Client: How can a small binder grip a surface of exposed strands, where hydrophobic side chains lie among polar and charged ones? My target is protein ApaG from Myxococcota: MVVSTAITQGIRVTVSTVYVPTQSSPTEHRYVFAYTVRIANEGTEPAQLRTRHWIITHGSGKVEEVRGPGVVGQQPSLKPGEHFEYTSGCVLETPRGTMRGTYQMHRPDGRVFDAEIASFTLAMPHSLN

The starting design is a 64-residue minibinder: DEEDEKFLIKMIIYYRKYKDEGYSDEEIFKKLYKRFYKELIKNPVLKQIFKMFKEAVLQKLPLN

Predicted complex (target, then binder):
Amino acid sequence: MVVSTAITQGIRVTVSTVYVPTQSSPTEHRYVFAYTVRIANEGTEPAQLRTRHWIITHGSGKVEEVRGPGVVGQQPSLKPGEHFEYTSGCVLETPRGTMRGTYQMHRPDGRVFDAEIASFTLAMPHSLN
Amino acid sequence: DEEDEKFLIKMIIYYRKYKDEGYSDEEIFKKLYKRFYKELIKNPVLKQIFKMFKEAVLQKLPLN
């Protein structure tokens, strides 16, 4: 399910999520979600993803931040019309929470900008609550 | 949406059923694909849900 999309300076970030019951344990307050990010260069200039920043808010209001180089061990370079897709997991302590953030992008001429990752909800399906 | 959620719940139910019958995860996903084939070929959203669920179960997810 696509749960968010945003475009920043030609870089479109689209996220889809799935609850993962086989790795979750509600009695242990562990709720695992898979999220797939598609990063597409819809602009006219190349860009390279260099760093990521996630802001994760649990249903309790607890906030966690994650910063690091690349995504899944890669710093993809995207020519106009190219995309990169990856899947990662997020562990919440509550059956619902949110994620948002940015990817730091670099142009060949040295310009730097943050591509937005629009806020999206992670939620355990209703009939599994 | 509600249809996507219902599909995921159905998939989880059948996954658990096949697991209880002693099938490996690889065998289970072959059975799930066959069971939901008609829905999967018609609906790219459900195909994406199936792919993501399969990937999450069969592989260790890297964490954010």

Consultant: It has to cover nonpolar patches without burying polar groups unpartnered. All structures and outcomes here are computed, and none is confirmed by experiment. Each variant is built from and compared with the reference, the best design so far.

Client: What do the binder replacements I49->V and A56->I do in helix 3?

Consultant: The variant ranks far worse. Originally I49 rests against target M1, while A56 meets target V20 and hydrogen-bonds through its backbone to target Q23. The variant has no reliable placement. Branched isoleucine may crowd the alanine's site, but the two effects cannot be separated.

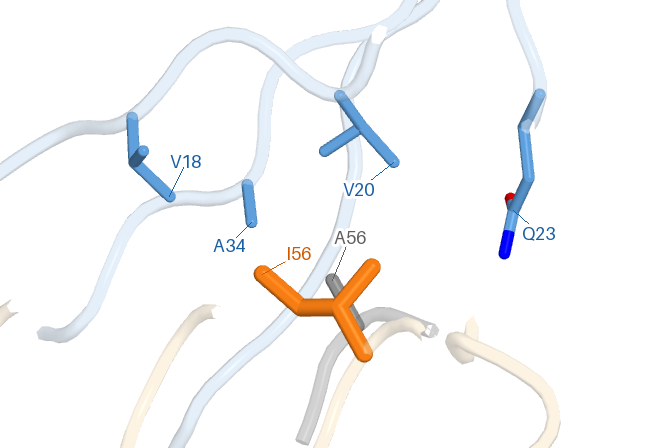
Binder A56->I near target V18, V20 and Q23, with the old side chain gray, the new one orange and target residues blue. In every panel, a dashed line is a polar contact in that particular model; a bond that most other predictions lack is treated as absent in the text.

Client: What about I12->K in helix 1 and N64->S in the tail?

Consultant: This is a far poorer predicted binder, with uncertain positioning. In the reference, I12 covers target P21 and L128, and N64 makes backbone hydrogen bonds to target R52 and G89. Serine could keep those bonds, so a charge on the nonpolar patch is the likelier, though unproven, problem.

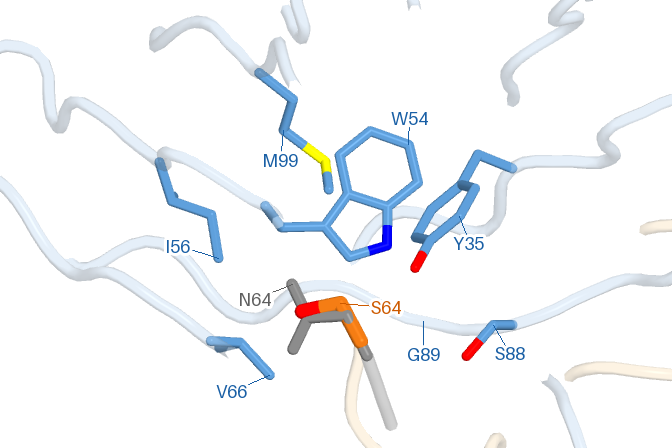
Binder N64->S near target Y35, V66 and G89.

Client: And I13->K, V45->A, K51->R and F53->Y together?

Consultant: They come out ahead in the prediction, and all four enter the reference. On helix 3, Y53 adds target V20 to phenylalanine's contacts with target V18 and P21, while R51 preserves the salt bridge to target E85. Binder K13 and A45 make no lasting contact. Broader ring coverage may help, but no replacement earns the credit alone.

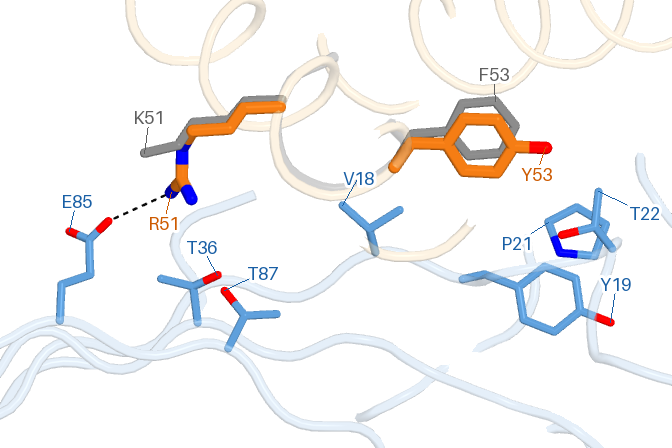
Binder F53->Y and K51->R near target V18, P21 and E85.

Client: How does M52->T fare, in helix 3?

Consultant: It is expected to hurt. Methionine spreads across two target strands, touching S16, T17, V18, A34, Y35 and T36. Threonine reaches only target V18 and A34, plus a hydrogen bond to T36, and binder Q48 loses its bond to target S16. The new polar interaction apparently cannot repay those losses.

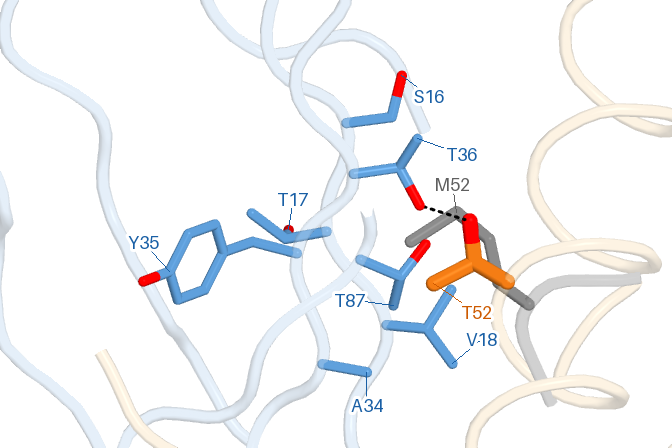
Binder M52->T near target V18, A34 and T36.

Client: Suppose M52->T comes with N64->V?

Consultant: That ranks worse than the reference. Valine keeps the tail's backbone bonds and its contact with target Y35, adding target I56, V66 and C90. Binder T52 again covers less than methionine, and the extra nonpolar contact does not rescue it.

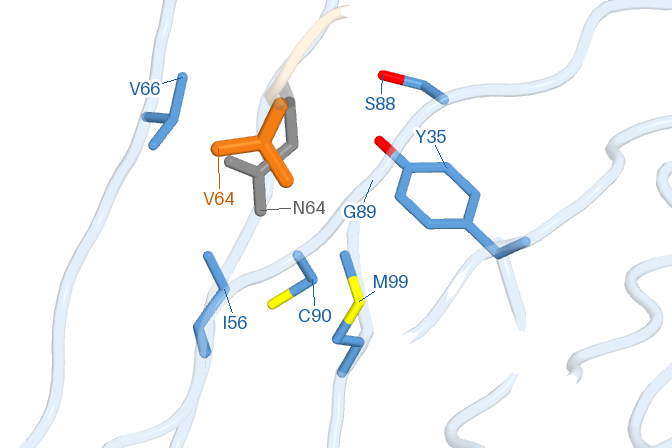
Binder N64->V near target Y35, I56, V66 and C90.

Client: What happens with R51->H, M52->H, Y53->E and A56->G?

Consultant: The set is computed to be strongly unfavorable, and no dependable complex emerges. It replaces the partner of target E85 and the side chains covering target V18 and V20. Glutamate suits that greasy surface poorly and glycine can loosen a helix, so several causes are plausible.

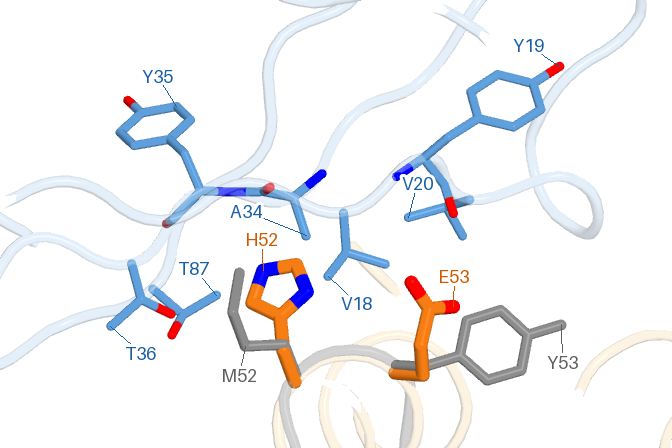
Binder M52->H and Y53->E, laid onto the reference pose, near target V18, V20 and T36.

Client: How about K19->R in helix 1 with M52->T?

Consultant: The pair comes out behind in the prediction. Binder K19 has no stable partner, and arginine only grazes target T22. That seems too little to offset threonine's smaller footprint on the strands.

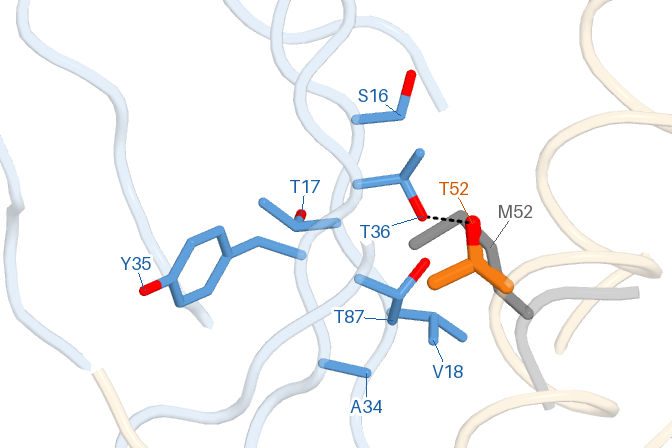
Binder M52->T near target S16, V18, A34 and T36.

Client: And M52->T with E55->K, a helical turn away?

Consultant: This is a better predicted binder, and both replacements are kept. Since M52->T alone ranks worse, E55->K makes the difference. Contacts do not explain it, as either side chain just brushes target T87. Trading a negative charge for a positive one may suit nearby target E85, although no new salt bridge appears.

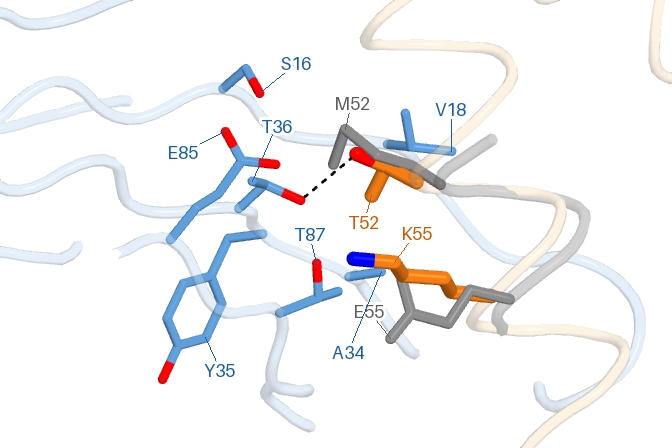
Binder M52->T and E55->K near target T36, E85 and T87.

Client: What follows from D4->T, T52->W, A56->M and L63->T?

Consultant: The variant ranks far worse, and the binder shifts. W52 leaves target V18 and T36 for T87, S88 and G89; M56 loses target V20; T63 gives up leucine's contact with target V91. Binder residue 4 moves from target M1 to E85, and helix 1 loses contacts with target P125. The added bulk may push helix 3 out of its seat.

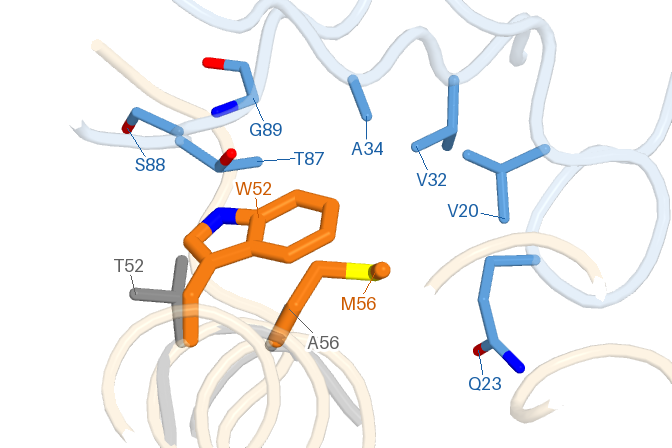
Binder T52->W and A56->M near target V20, Q23 and T87, with the old binder laid onto the new pose.

Client: What of D1->H and I12->S?

Consultant: They are expected to hurt greatly. Histidine sits more firmly against target M1 than aspartate does, but serine loses target L128 and scarcely reaches P21. Together with the lysine variant, this suggests that binder position 12 needs a substantial nonpolar side chain, though neither variant isolates it.

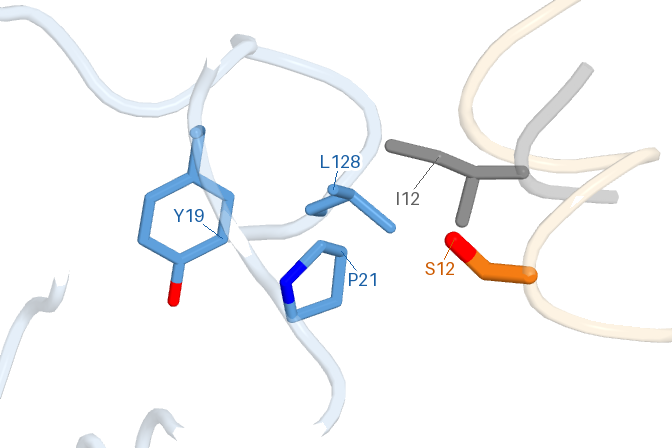
Binder I12->S near target Y19, P21 and L128.

Client: How do T52->E and the tail replacement L61->Y compare?

Consultant: They fall far behind in the prediction, leaving the binding geometry unresolved. In the reference, T52 faces target V18 and A34, and L61 lies along target A34, T87 and S88. A buried carboxylate or an oversized ring could each disrupt that fit.

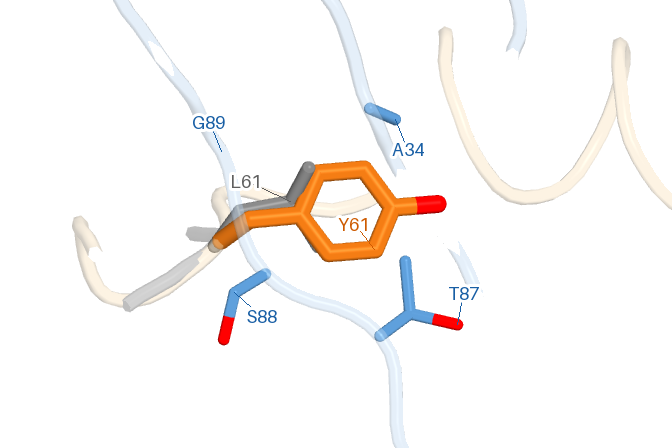
Binder L61->Y near target A34, T87, S88 and G89.

Client: And Y53->F with K55->S?

Consultant: That gives a much poorer predicted binder. Phenylalanine keeps target V18 and P21 but loses V20, and binder N64 loses a hydrogen bond to target G89. Serine, like lysine, only skims target T87. The missing hydroxyl, the missing positive charge or both may be responsible.

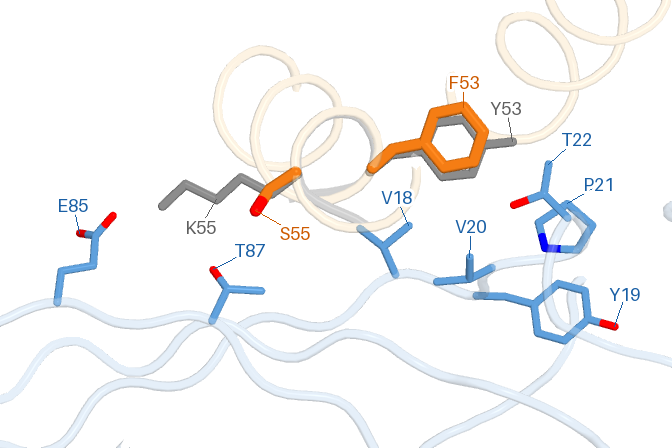
Binder Y53->F and K55->S near target V20, E85 and T87.

Client: What about D4->T, E5->I, Y15->R and I49->R?

Consultant: Together they are computed to be very unfavorable, with no trustworthy arrangement on the target. In the reference, D4 touches target M1, E5 meets target P125 and bonds to the H126 backbone, Y15 touches target T22, and I49 covers target M1 and V18. Arginine probably suits that last patch badly, but any of the four could contribute.

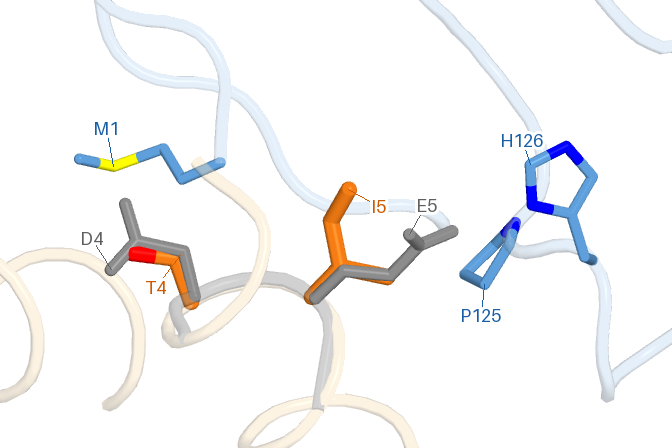
Binder E5->I and D4->T, laid onto the reference pose, near target M1, P125 and H126.

Client: What does M11->L do in helix 1?

Consultant: It ranks better and joins the reference. Neither side chain consistently touches the target, and the contacts offer no explanation: binder Y53 even loses target V20, so that contact seems dispensable. Leucine may improve the binder's internal packing.

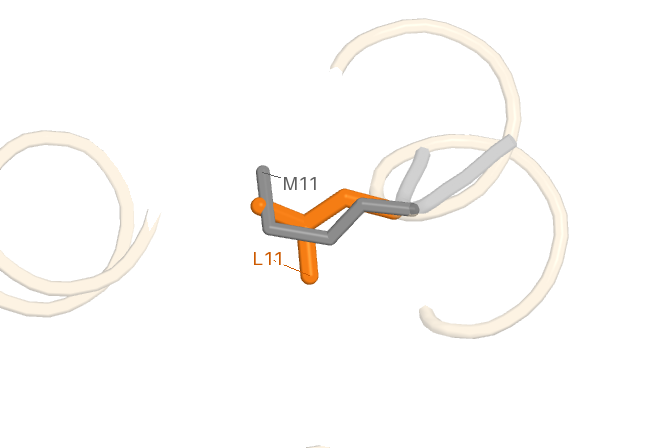
Binder M11->L, with no target residue close enough to draw.

Client: And L40->I in helix 2 with Q48->V in helix 3?

Consultant: The pair is expected to help, so both carry forward. Binder position 40 stays off the interface, while valine, like glutamine, lies against target T36. A compact nonpolar group may suit that threonine's methyl, but an internal effect of I40 is also possible.

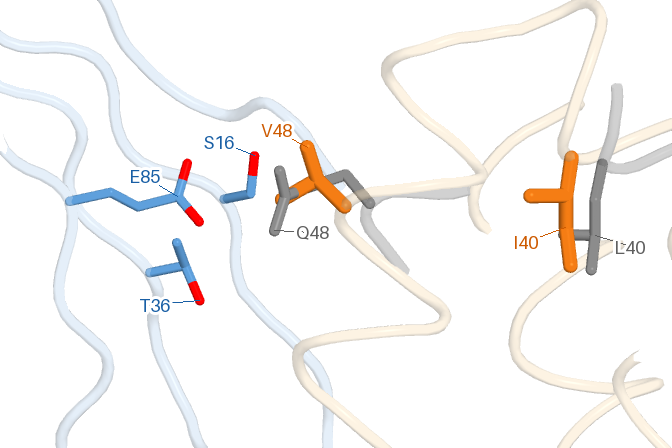
Binder Q48->V and L40->I, with target S16, T36 and E85.

Client: How does P62->L fare in the tail?

Consultant: It comes out behind in the prediction. Leucine keeps the backbone bond to target G89 and adds one to S88, but loses proline's contact with target V72. Binder L63 gains partners, whereas L61 loses target A34 and T87, and Y53 loses target V18. Proline's rigidity probably helps hold the tail in place.

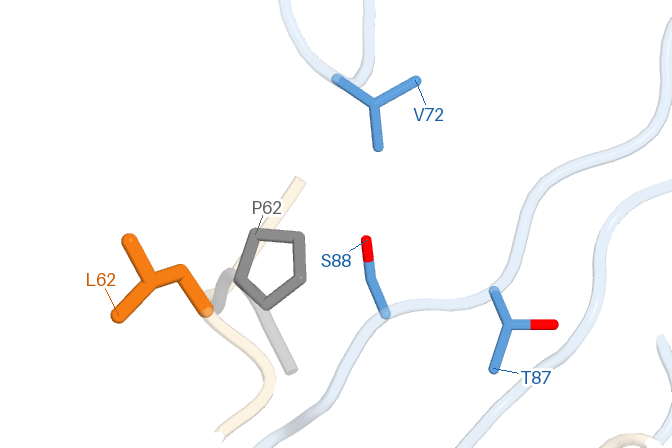
Binder P62->L near target V72, T87 and S88.

Client: What about L46->K in helix 3?

Consultant: It ranks about level, and the reference keeps leucine. Neither residue has a persistent target contact, which may be why a charge is tolerated.

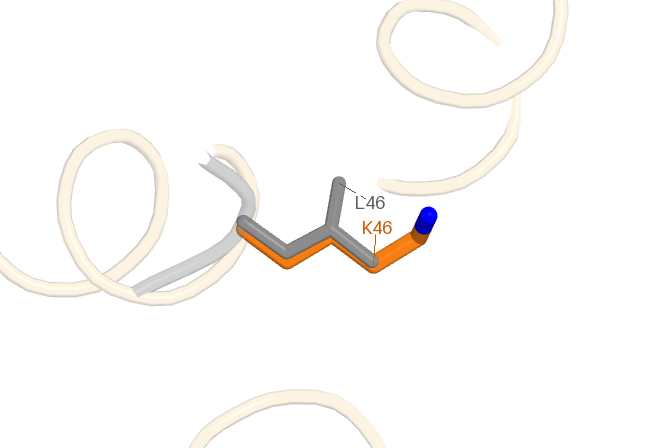
Binder L46->K, with no target residue close enough to draw.

Client: And V48->Q with N64->V?

Consultant: The result is a far poorer predicted binder. Glutamine still touches target T36. Valine keeps the backbone bonds and adds target Y35, I56 and C90, but cannot make asparagine's side-chain hydrogen bond to the target G89 backbone. That loss may matter here, yet N64->V brings no clear extra penalty alongside M52->T earlier, so the cause remains open.

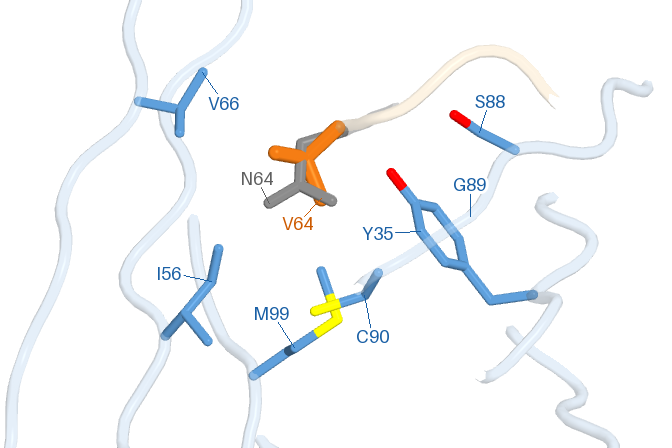
Binder N64->V near target Y35, I56, G89 and C90.

Client: Which design is best overall?

Consultant: The one carrying M11->L, I13->K, L40->I, V45->A, Q48->V, K51->R, M52->T, F53->Y and E55->K. It ranks far better than the start and has a confidently predicted interface. Its sequence is: DEEDEKFLIKLIKYYRKYKDEGYSDEEIFKKLYKRFYKEIIKNPALKVIFRTYKKAVLQKLPLN

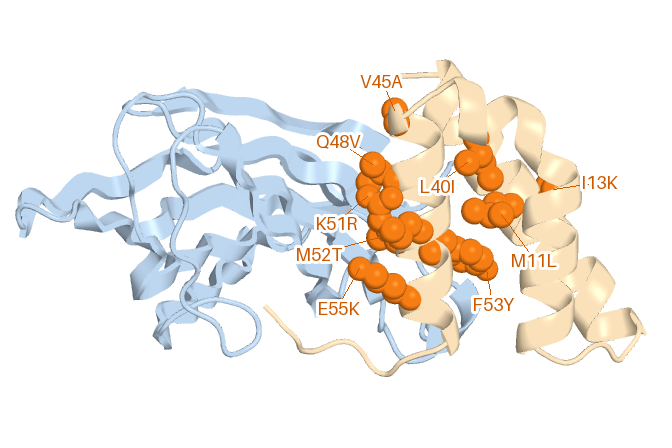
The whole final complex, with the target pale blue, the binder pale orange and side chains that differ from the start as orange spheres.

Client: So what does this target want from a binder?

Consultant: The predictions favor nonpolar cover from two helices. Binder L8, I49 and Y53 gather over target V18, I9 meets target P125, and I12 spans target P21 and L128. Helix 3 presents compact side chains, with V48 and T52 at target T36 and A56 at target V20, although methionine outranks threonine at 52 in the only direct comparison. Positive charge is favored near target E85, through the R51 salt bridge and, apparently, K55.

In the tail, they favor leucines at 61 and 63, proline at 62 and asparagine at 64, with backbone bonds to target G89. Variants that put charged or small polar residues at binder position 12, acids at 52 or 53, or bulk at 56 all rank far worse, though always with other replacements present. Extra contacts alone do not ensure better predicted binding, and positions off the interface, such as L11, also deserve attention.